# Nanobody swaps against Colwellia nickel superoxide dismutase

The binder covered a largely polar patch of helix and adjoining loops on the nickel superoxide dismutase of Colwellia. It was a 118-residue nanobody with three binding loops, CDR1 to CDR3, numbered here sequentially rather than by an antibody scheme. All structures and changes in binding came from computation, not experiment.

Target sequence: MLYNIIAKLDKKLHFPVVMAHCDIPCKIYDPINAQISALTIIRMVDLLNELKAKASLTLDDQAQFIRLVNQKESHGIKVKEEIGVIWGDYIKTTQLTLYPELHTLVHNIMLASSQAKQHISRESAQTLLQQVNRFAEIFWATKQVTTFTAICPYPPAEPVIYPNLQA

Starting nanobody: EVQLQESGGGLVQAGGSLRLSCAASGSSVSISDFGWYRQAPGKQREVVAVIGAGGKIRYVDSVKGRFTISRDNAKNTVYLQMNSLKPEDTAVYYCNVNDIRYGGEEEWGKGTLVTVSS

Predicted complex (target, then binder):
């Protein structure tokens, strides 16, 4: 049923599919979207665990469970996409030489995102955030921007790497 | 747009020295990552030395202690001092720049030939 509804909407709306970034170089790169997506996965896990703790699930609870799983999985995909764009388009030959750990880190993020997407595991989602934070730290270092760690002021209240962008 | 002009290549005897220069226009060397790369006949292009905008430097192992990368902000120029040259250093040497303000926009020079005779 859900698949058929989505397929019908796609046919009716004829949305263009963009598989890559535009022909004009999109020079706007920021790890914040990957960080927010990893935070969202942790939040979805917390909400899923609250539902799992109930003795029985109402129909509304079951619908919410499905929405939470779908959001968790889509944000796992989004982490991969956001990191892949920066790694593939922003990071160039000289930066790879300066930061030789970067390819291994990106590969580990892809693996951790798959784990966080496929399992309801706070530990897996936190591991993903830690690796995305390390990537963000390297990104800002390539811009000569120092960083600091702070607890995000919203759920799930986890440590995040932020840039020092003071003039 | 950044433009690069390499100079300083030539023929030298083994054990000799050369200094390559890469003059940049359209960007400042103080805010760009620069690299020297080389391509020997029939081989893939390889890194030689890189200098980041913040001053971080790396060399390929085969040139450590013999080559020195540096920059002169006043002349907007990056250098590669090549000492104790060996026949295996024979290659076309390319300068590469990545301006940290933009990222994702990489420019290559046309290259300068270095020939080290035995």
């Amino acid at each position: 049923m859900l698949y058929n509804i989505i397929a019908k909407l796609d046919k009716k709306l004829h949305f263009p599919v963009v598989m890559a970034h535009c022909d004009i170089p999109c020079k706007i790169y920021d790890p914040i979207n990957a960080q927010i997506s990893a935070l969202t996965i942790i939040r979805m896990v917390d909400l899923l665990n609250e539902l799992k703790a109930k003795a029985s699930l109402t129909l509304d609870d079951q619908a919410q469970f499905i929405r939470l799983v779908n959001q968790k999985e889509s944000h796992g995909i989004k982490v991969k996409e956001e990191i892949g764009v920066i790694w593939g388009d922003y990071i160039k030959t000289t930066q790879l030489t300066l930061y030789p750990e970067l390819h291994t880190l990106v590969h580990n993020i892809m693996l951790a995102s798959s784990q966080a997407k496929q399992h309801i595991s706070r530990e897996s989602a936190q591991t993903l955030l830690q690796q995305v934070n390390r990537f963000a730290e390297i990104f800002w270092a390539t811009k000569q921007v120092t960083t600091f760690t702070a607890i995000c002021p919203y759920p799930p209240a986890e440590p995040v790497i932020y840039p020092n962008l003071q003039a | 747009e950044v433009q690069l002009q390499e100079s300083g290549g030539g023929l030298v005897q083994a054990g000799g020295s050369l200094r390559l220069s890469c003059a940049a226009s359209g960007s400042s060397v103080s805010i760009s990552d620069f690299g020297w790369y080389r391509q020997a006949p029939g081989k893939q292009r390889e890194v030689v030395a890189v200098i980041g905008a913040g001053g971080k430097i790396r060399y390929v192992d085969s040139v450590k202690g013999r080559f020195t990368i540096s920059r002169d902000n006043a002349k907007n120029t990056v250098y590669l001092q090549m000492n104790s040259l060996k026949p295996e250093d024979t290659a076309v040497y390319y300068c590469n720049v990545n301006d940290i303000r933009y990222g994702g926009e990489e420019e290559w020079g046309k290259g300068t030939l270095v020939t080290v005779s035995s």

Each mutant was compared with the parent sequence, the best design up to that point.

## 1. Position 100

The first mutant had threonine in place of Ile100 in CDR3, which lay against target Gln144 and hydrogen-bonded through its backbone to target Lys143. A predicted gain made this the parent sequence. Threonine kept that bond and added one to the target's Thr142 backbone, suggesting that a hydroxyl suited this polar spot.

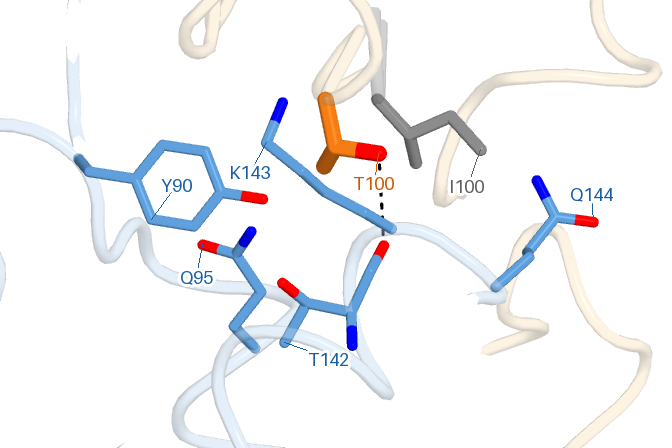
Threonine in place of Ile100 near target Thr142, Lys143 and Gln144, with the old side chain gray, the new one orange and target residues blue. Here and below, any dashes link polar atoms that lie close in one sampled model; the description keeps to bonds found in a majority of the models.

## 2. Positions 53 and 103

Serine went in place of Ala53 (CDR2), which rested on target Gln144, and leucine in place of Gly103 (CDR3), which grazed target Lys27, Tyr29, Tyr90 and Lys143. The predicted loss was large. No reliable binding arrangement emerged to show which swap was responsible.

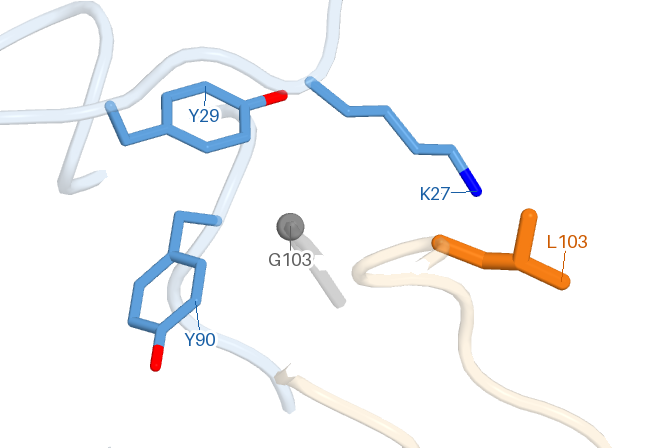
Leucine in place of Gly103, overlaid on the parent's pose near target Lys27, Tyr29 and Tyr90.

## 3. Position 56

This mutant carried phenylalanine in place of Lys56 (CDR2), which lay along target Leu98 and hydrogen-bonded to its backbone. A large predicted loss followed. The model could not place the binder with confidence; a rigid ring may have fitted poorly where lysine could bend.

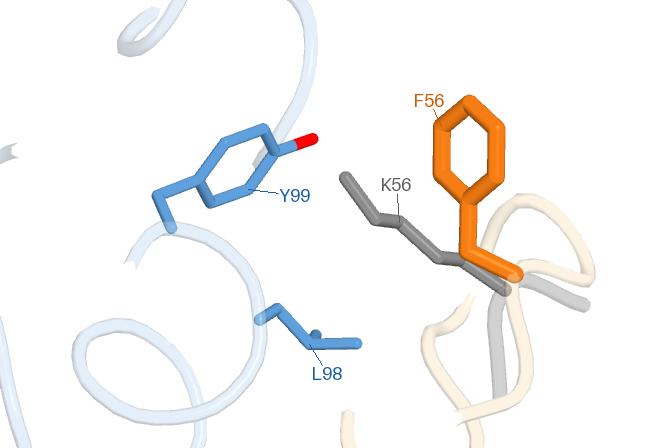
Phenylalanine in place of Lys56, beside target Leu98 and Tyr99.

## 4. Positions 100 and 103

CDR3 received serine in place of Thr100, which bonded to target Thr142 and Lys143, and threonine in place of the lightly contacting Gly103. The pair gave a predicted loss and an uncertain pose. Both mutants lacking Gly103 had fared worse, hinting that the loop needed glycine's flexibility, though neither isolated that swap.

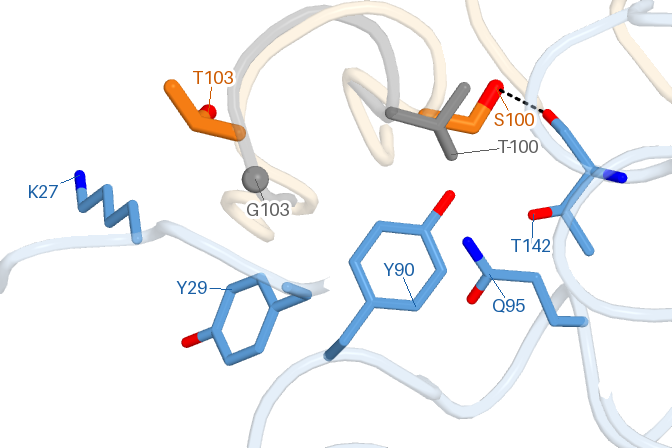
Serine in place of Thr100 and threonine in place of Gly103, near target Lys27, Tyr90 and Thr142.

## 5. Positions 34 and 54

Valine stood in place of Phe34 (CDR1) and asparagine in place of Gly54 (CDR2); the old residues only brushed target Thr94 and Gln144, respectively. The result was a predicted gain, and both swaps entered the parent sequence. Val34 made no steady contact, while Asn54 hydrogen-bonded to target Tyr99 and the Ala141 backbone. Those bonds plausibly helped, although the swaps were not tested separately.

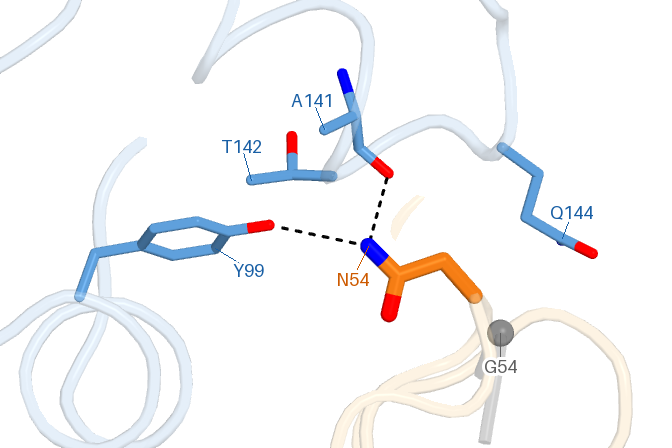
Asparagine in place of Gly54, among target Tyr99, Ala141 and Gln144.

## 6. Positions 52 and 53

CDR2 took glutamine in place of Gly52, which skimmed target Leu98, and valine in place of Ala53, which met target Gln144. Together they caused a large predicted loss. Both leaned on those same partners, but binder Asn54 and Asp33 lost their bonds to target Tyr99 and Thr94. Added bulk may have displaced the loop.

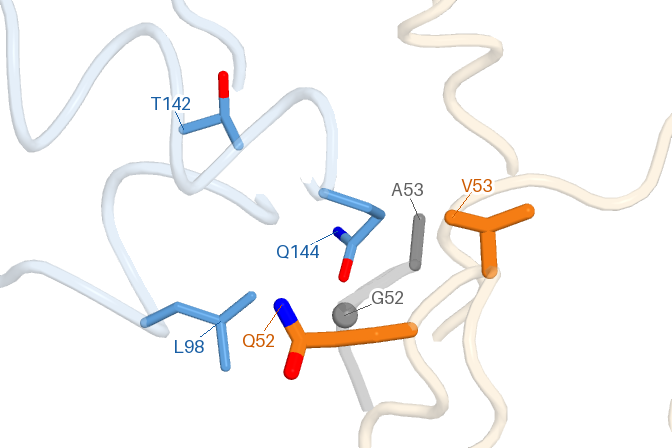
Glutamine in place of Gly52 and valine in place of Ala53, near target Leu98 and Gln144.

## 7. Position 50

The swap was alanine in place of Val50 (CDR2), which pressed against target Thr94, Thr97 and Leu98. It brought a predicted gain and was carried forward. Alanine still reached Thr97 and Leu98, while binder Tyr37 and Asn96 regained hydrogen bonds to target Thr94 that had disappeared in the first mutant. The smaller side chain probably let the helix settle closer.

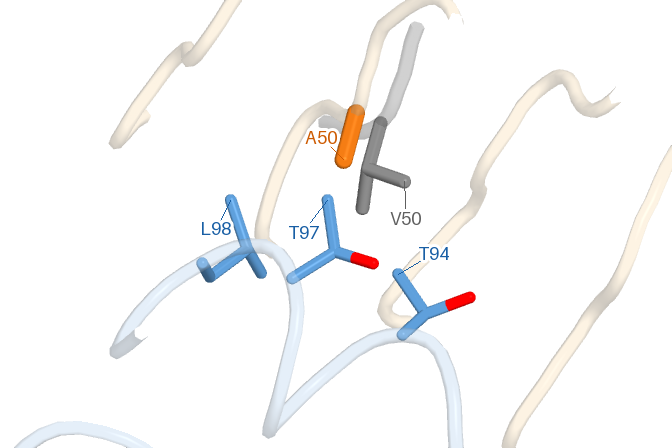
Alanine in place of Val50, facing target Thr94, Thr97 and Leu98.

## 8. Positions 31 and 96

This mutant combined leucine in place of Ile31 (CDR1), at the fringe of target Gln144, with arginine in place of Asn96 (CDR3), which bonded to target Thr94. It showed a predicted loss. Leu31 stayed peripheral, Arg96 bonded to target Thr93 instead, and framework residues Tyr37 and Trp108 lost contacts with the helix. Arginine was perhaps too long.

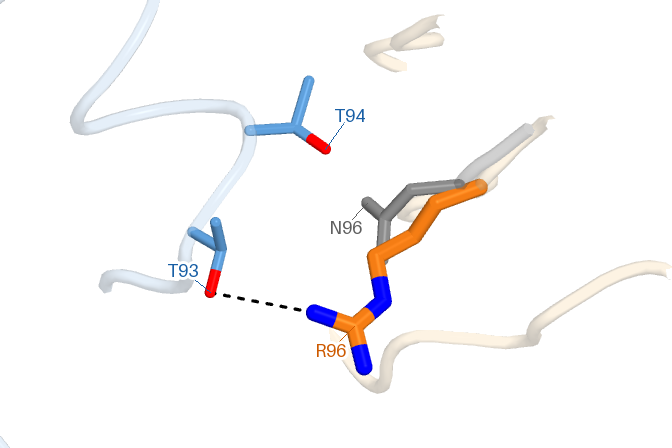
Arginine in place of Asn96, near target Thr93 and Thr94.

## 9. Position 106

Proline went in place of Glu106 (CDR3), which touched target Lys92 and hydrogen-bonded to both the backbone and side chain of Thr93. The predicted loss was large. Proline kept only the Lys92 contact, and binder Glu105 switched its salt bridge from target Lys27 to Lys92. Losing the Thr93 bonds and stiffening the backbone probably both hurt.

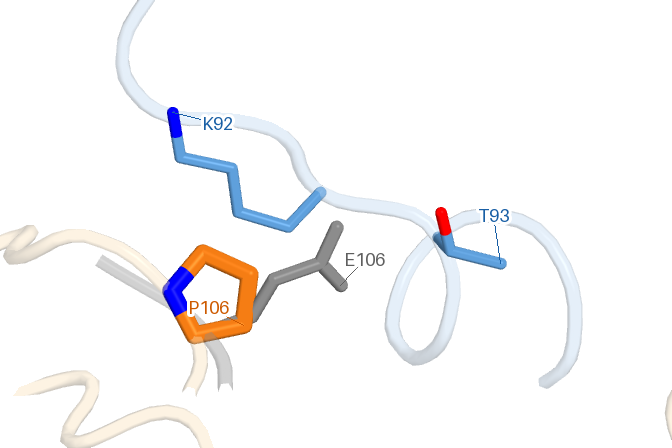
Proline in place of Glu106, beside target Lys92 and Thr93.

## 10. Positions 53 and 104

Glutamine stood in place of Ala53, next to target Gln144, and histidine in place of Gly104 (CDR3), which grazed target Asp89, Tyr90 and Lys92. Predicted binding was about level, so the parent sequence stayed. Gln53 bonded to Gln144, and His104 to target Gln95 and the Tyr90 backbone. Binder Asn98, however, lost its hold on target Lys92 and Gln95, possibly cancelling the benefit.

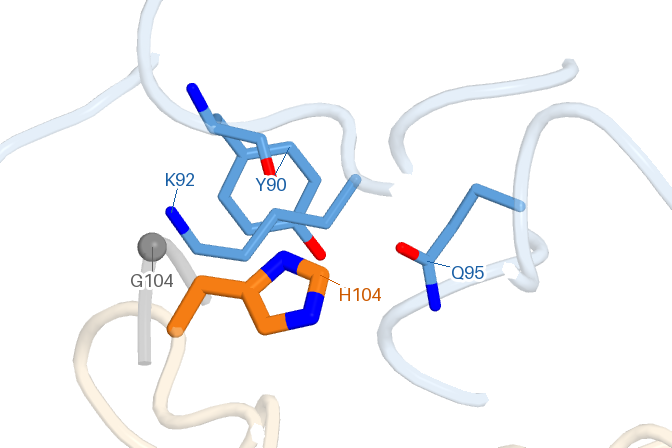
Histidine in place of Gly104 near target Tyr90, Lys92 and Gln95, with the old binder overlaid on the new pose.

## 11. Positions 33 and 50

The swaps were glutamate in place of Asp33 (CDR1), which touched target Thr94 and Leu98, and histidine in place of Ala50, which touched target Thr97 and Leu98. A large predicted loss resulted, without a dependable pose. Crowding against the helix would fit the earlier benefit of shrinking position 50, but either swap could have contributed.

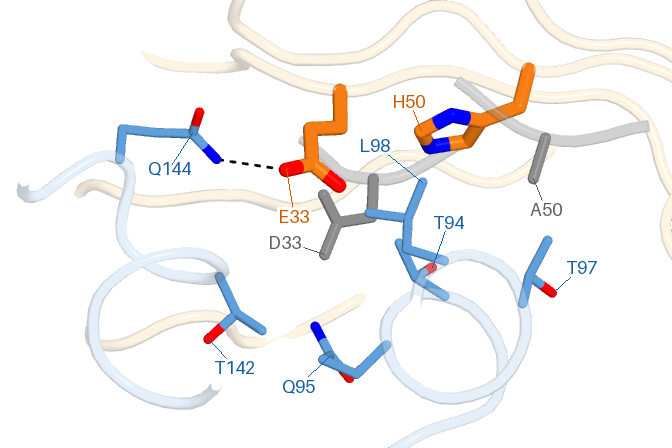
Glutamate in place of Asp33 and histidine in place of Ala50, near target Thr94, Thr97 and Leu98.

## 12. Positions 52 and 96

Isoleucine went in place of Gly52, close to target Leu98, and aspartate in place of Asn96, a bonding partner of target Thr94. This produced a large predicted loss and no trustworthy placement. Position 52 may have lacked room, or the new charge may have been poorly accommodated.

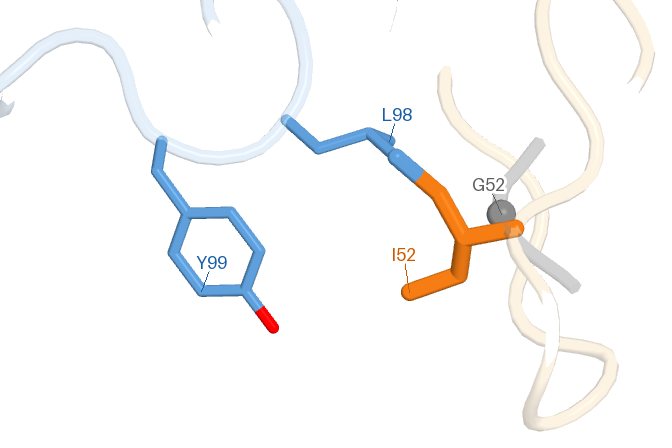
Isoleucine in place of Gly52, near target Leu98 and Tyr99.

## 13. Position 101

This mutant had serine in place of Arg101 (CDR3), whose backbone bonded to target Lys143. Predicted binding hardly moved, and the swap was not kept. Serine made only faint contact with Lys143, suggesting that neither that bond nor the arginine's charge mattered much.

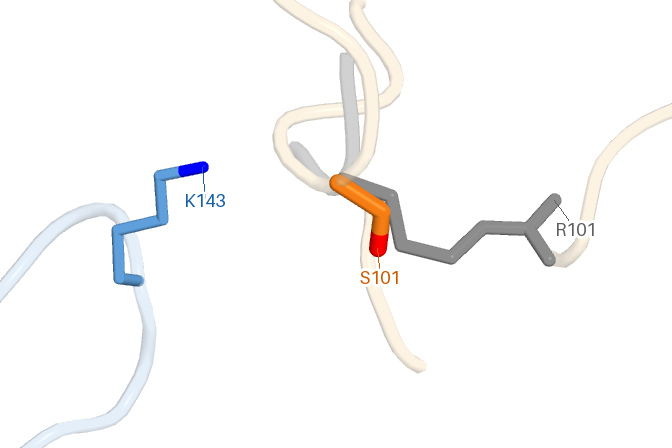
Serine in place of Arg101, beside target Lys143.

## 14. Position 104

Isoleucine was tried in place of Gly104, loosely adjacent to target Asp89, Tyr90 and Lys92. The outcome was a predicted loss. Isoleucine nestled against target Tyr90, Lys92 and Gln95, but binder Asn54, Asn98 and Arg101 each lost a contact. Like histidine, it seemed to disturb existing contacts, but it had no polar group to compensate.

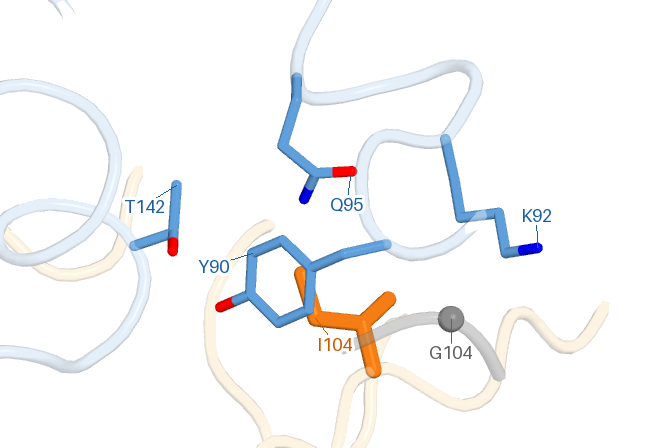
Isoleucine in place of Gly104 near target Tyr90, Lys92 and Gln95, with the old binder overlaid on the new pose.

## 15. Positions 54 and 56

CDR2 received glycine in place of Asn54, which bonded to target Tyr99 and Ala141, and leucine in place of Lys56, which lay on target Leu98 and Tyr99. A predicted loss followed. Leucine preserved lysine's contacts, whereas glycine gave up both hydrogen bonds, making position 54 the likelier cause.

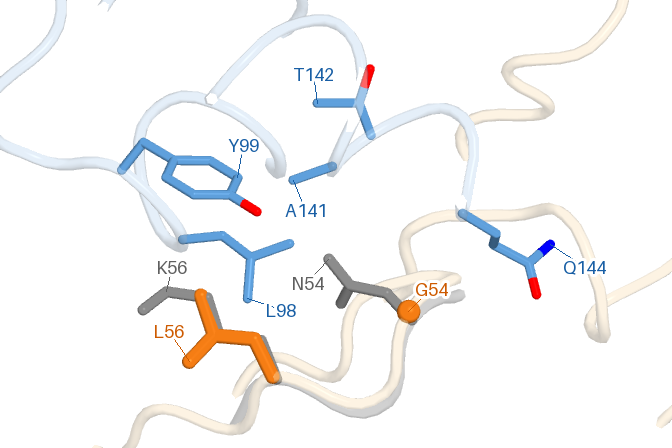
Glycine in place of Asn54 and leucine in place of Lys56, near target Leu98, Tyr99 and Ala141.

## 16. Positions 35 and 51

Leucine stood in place of Gly35 (CDR1) and glutamine in place of Ile51 (CDR2); the originals had marginal contact with target Thr94 and Leu98, respectively. The mutant suffered a large predicted loss. Gln51 remained marginal, while Leu35 pressed on target Thr93 and Thr94, and binder Tyr37 lost both hydrogen bonds to the helix. Leucine may have wedged the surfaces apart.

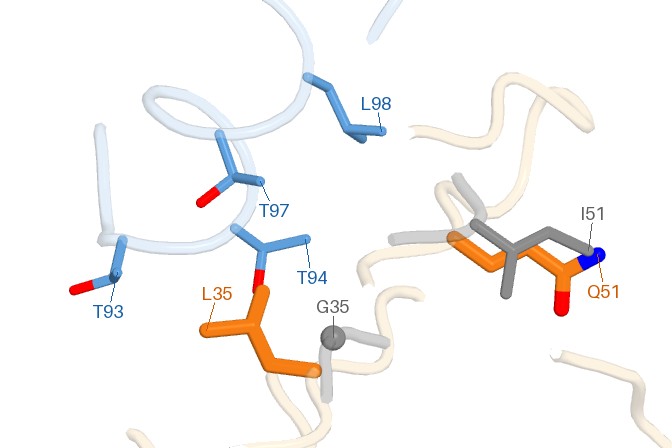
Leucine in place of Gly35 and glutamine in place of Ile51, near target Thr93, Thr94 and Leu98.

## 17. Positions 53 and 100

Methionine went in place of Ala53, beside target Gln144, and isoleucine in place of Thr100, whose backbone bonded to target Lys143. There was essentially no predicted change, and the parent sequence stood. Met53 lay against Lys143 and Gln144, while Ile100 kept the backbone bond and touched target Gln95. Methionine may have offset the reversion, or threonine's advantage may have faded, since its Thr142 bond was already gone.

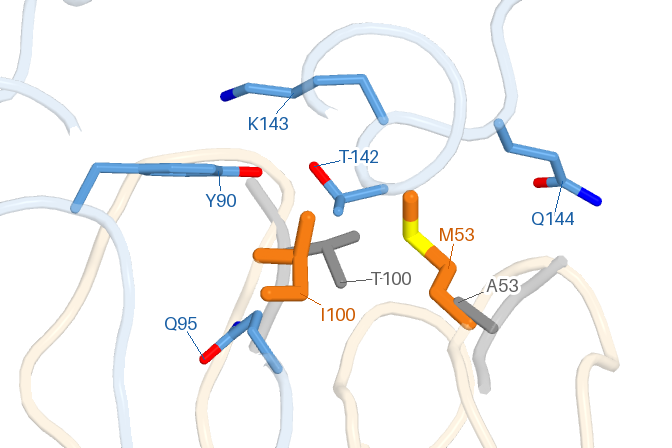
Isoleucine in place of Thr100 and methionine in place of Ala53, near target Gln95, Lys143 and Gln144.

## What the predictions favored

The best design was mutant 7, carrying Val34, Ala50, Asn54 and Thr100. It showed a large predicted gain over the start, with moderate confidence in the modelled interface.

Final nanobody: EVQLQESGGGLVQAGGSLRLSCAASGSSVSISDVGWYRQAPGKQREVVAAIGANGKIRYVDSVKGRFTISRDNAKNTVYLQMNSLKPEDTAVYYCNVNDTRYGGEEEWGKGTLVTVSS

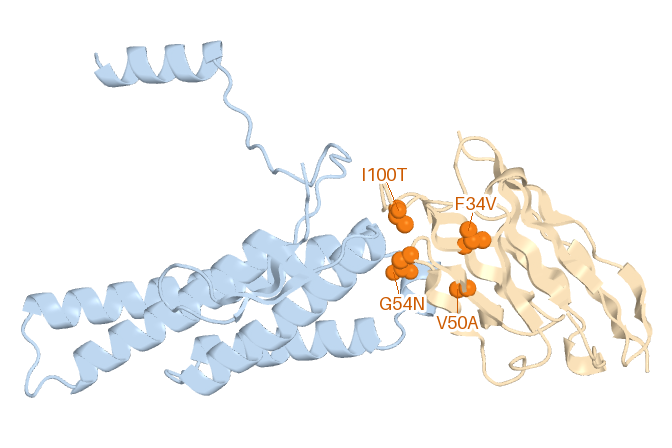
The final complex, with the target pale blue, the binder pale orange and side chains that differ from the start as orange spheres.

The target's Thr93, Thr94, Thr97 and Leu98 formed the core of the site. The predictions favored small alanine at binder position 50, with hydrogen-bonding Tyr37, Asn96 and Glu106 around it. At the edges, they favored an amide at 54 reaching target Tyr99 and Ala141, and retained binder Glu105 paired with target Lys27. Position 100 held target Lys143 through its backbone, with threonine preferred at least initially. Positions 53 and 101 appeared more tolerant.

The predictions disfavored phenylalanine at 56, isoleucine at 104 and proline at 106. Mutants that enlarged Gly35, Ala50, Gly52 or Gly103 also did worse, though always alongside another swap. Overall, they favored a close, uncrowded fit that preserved hydrogen bonds to the target's helix.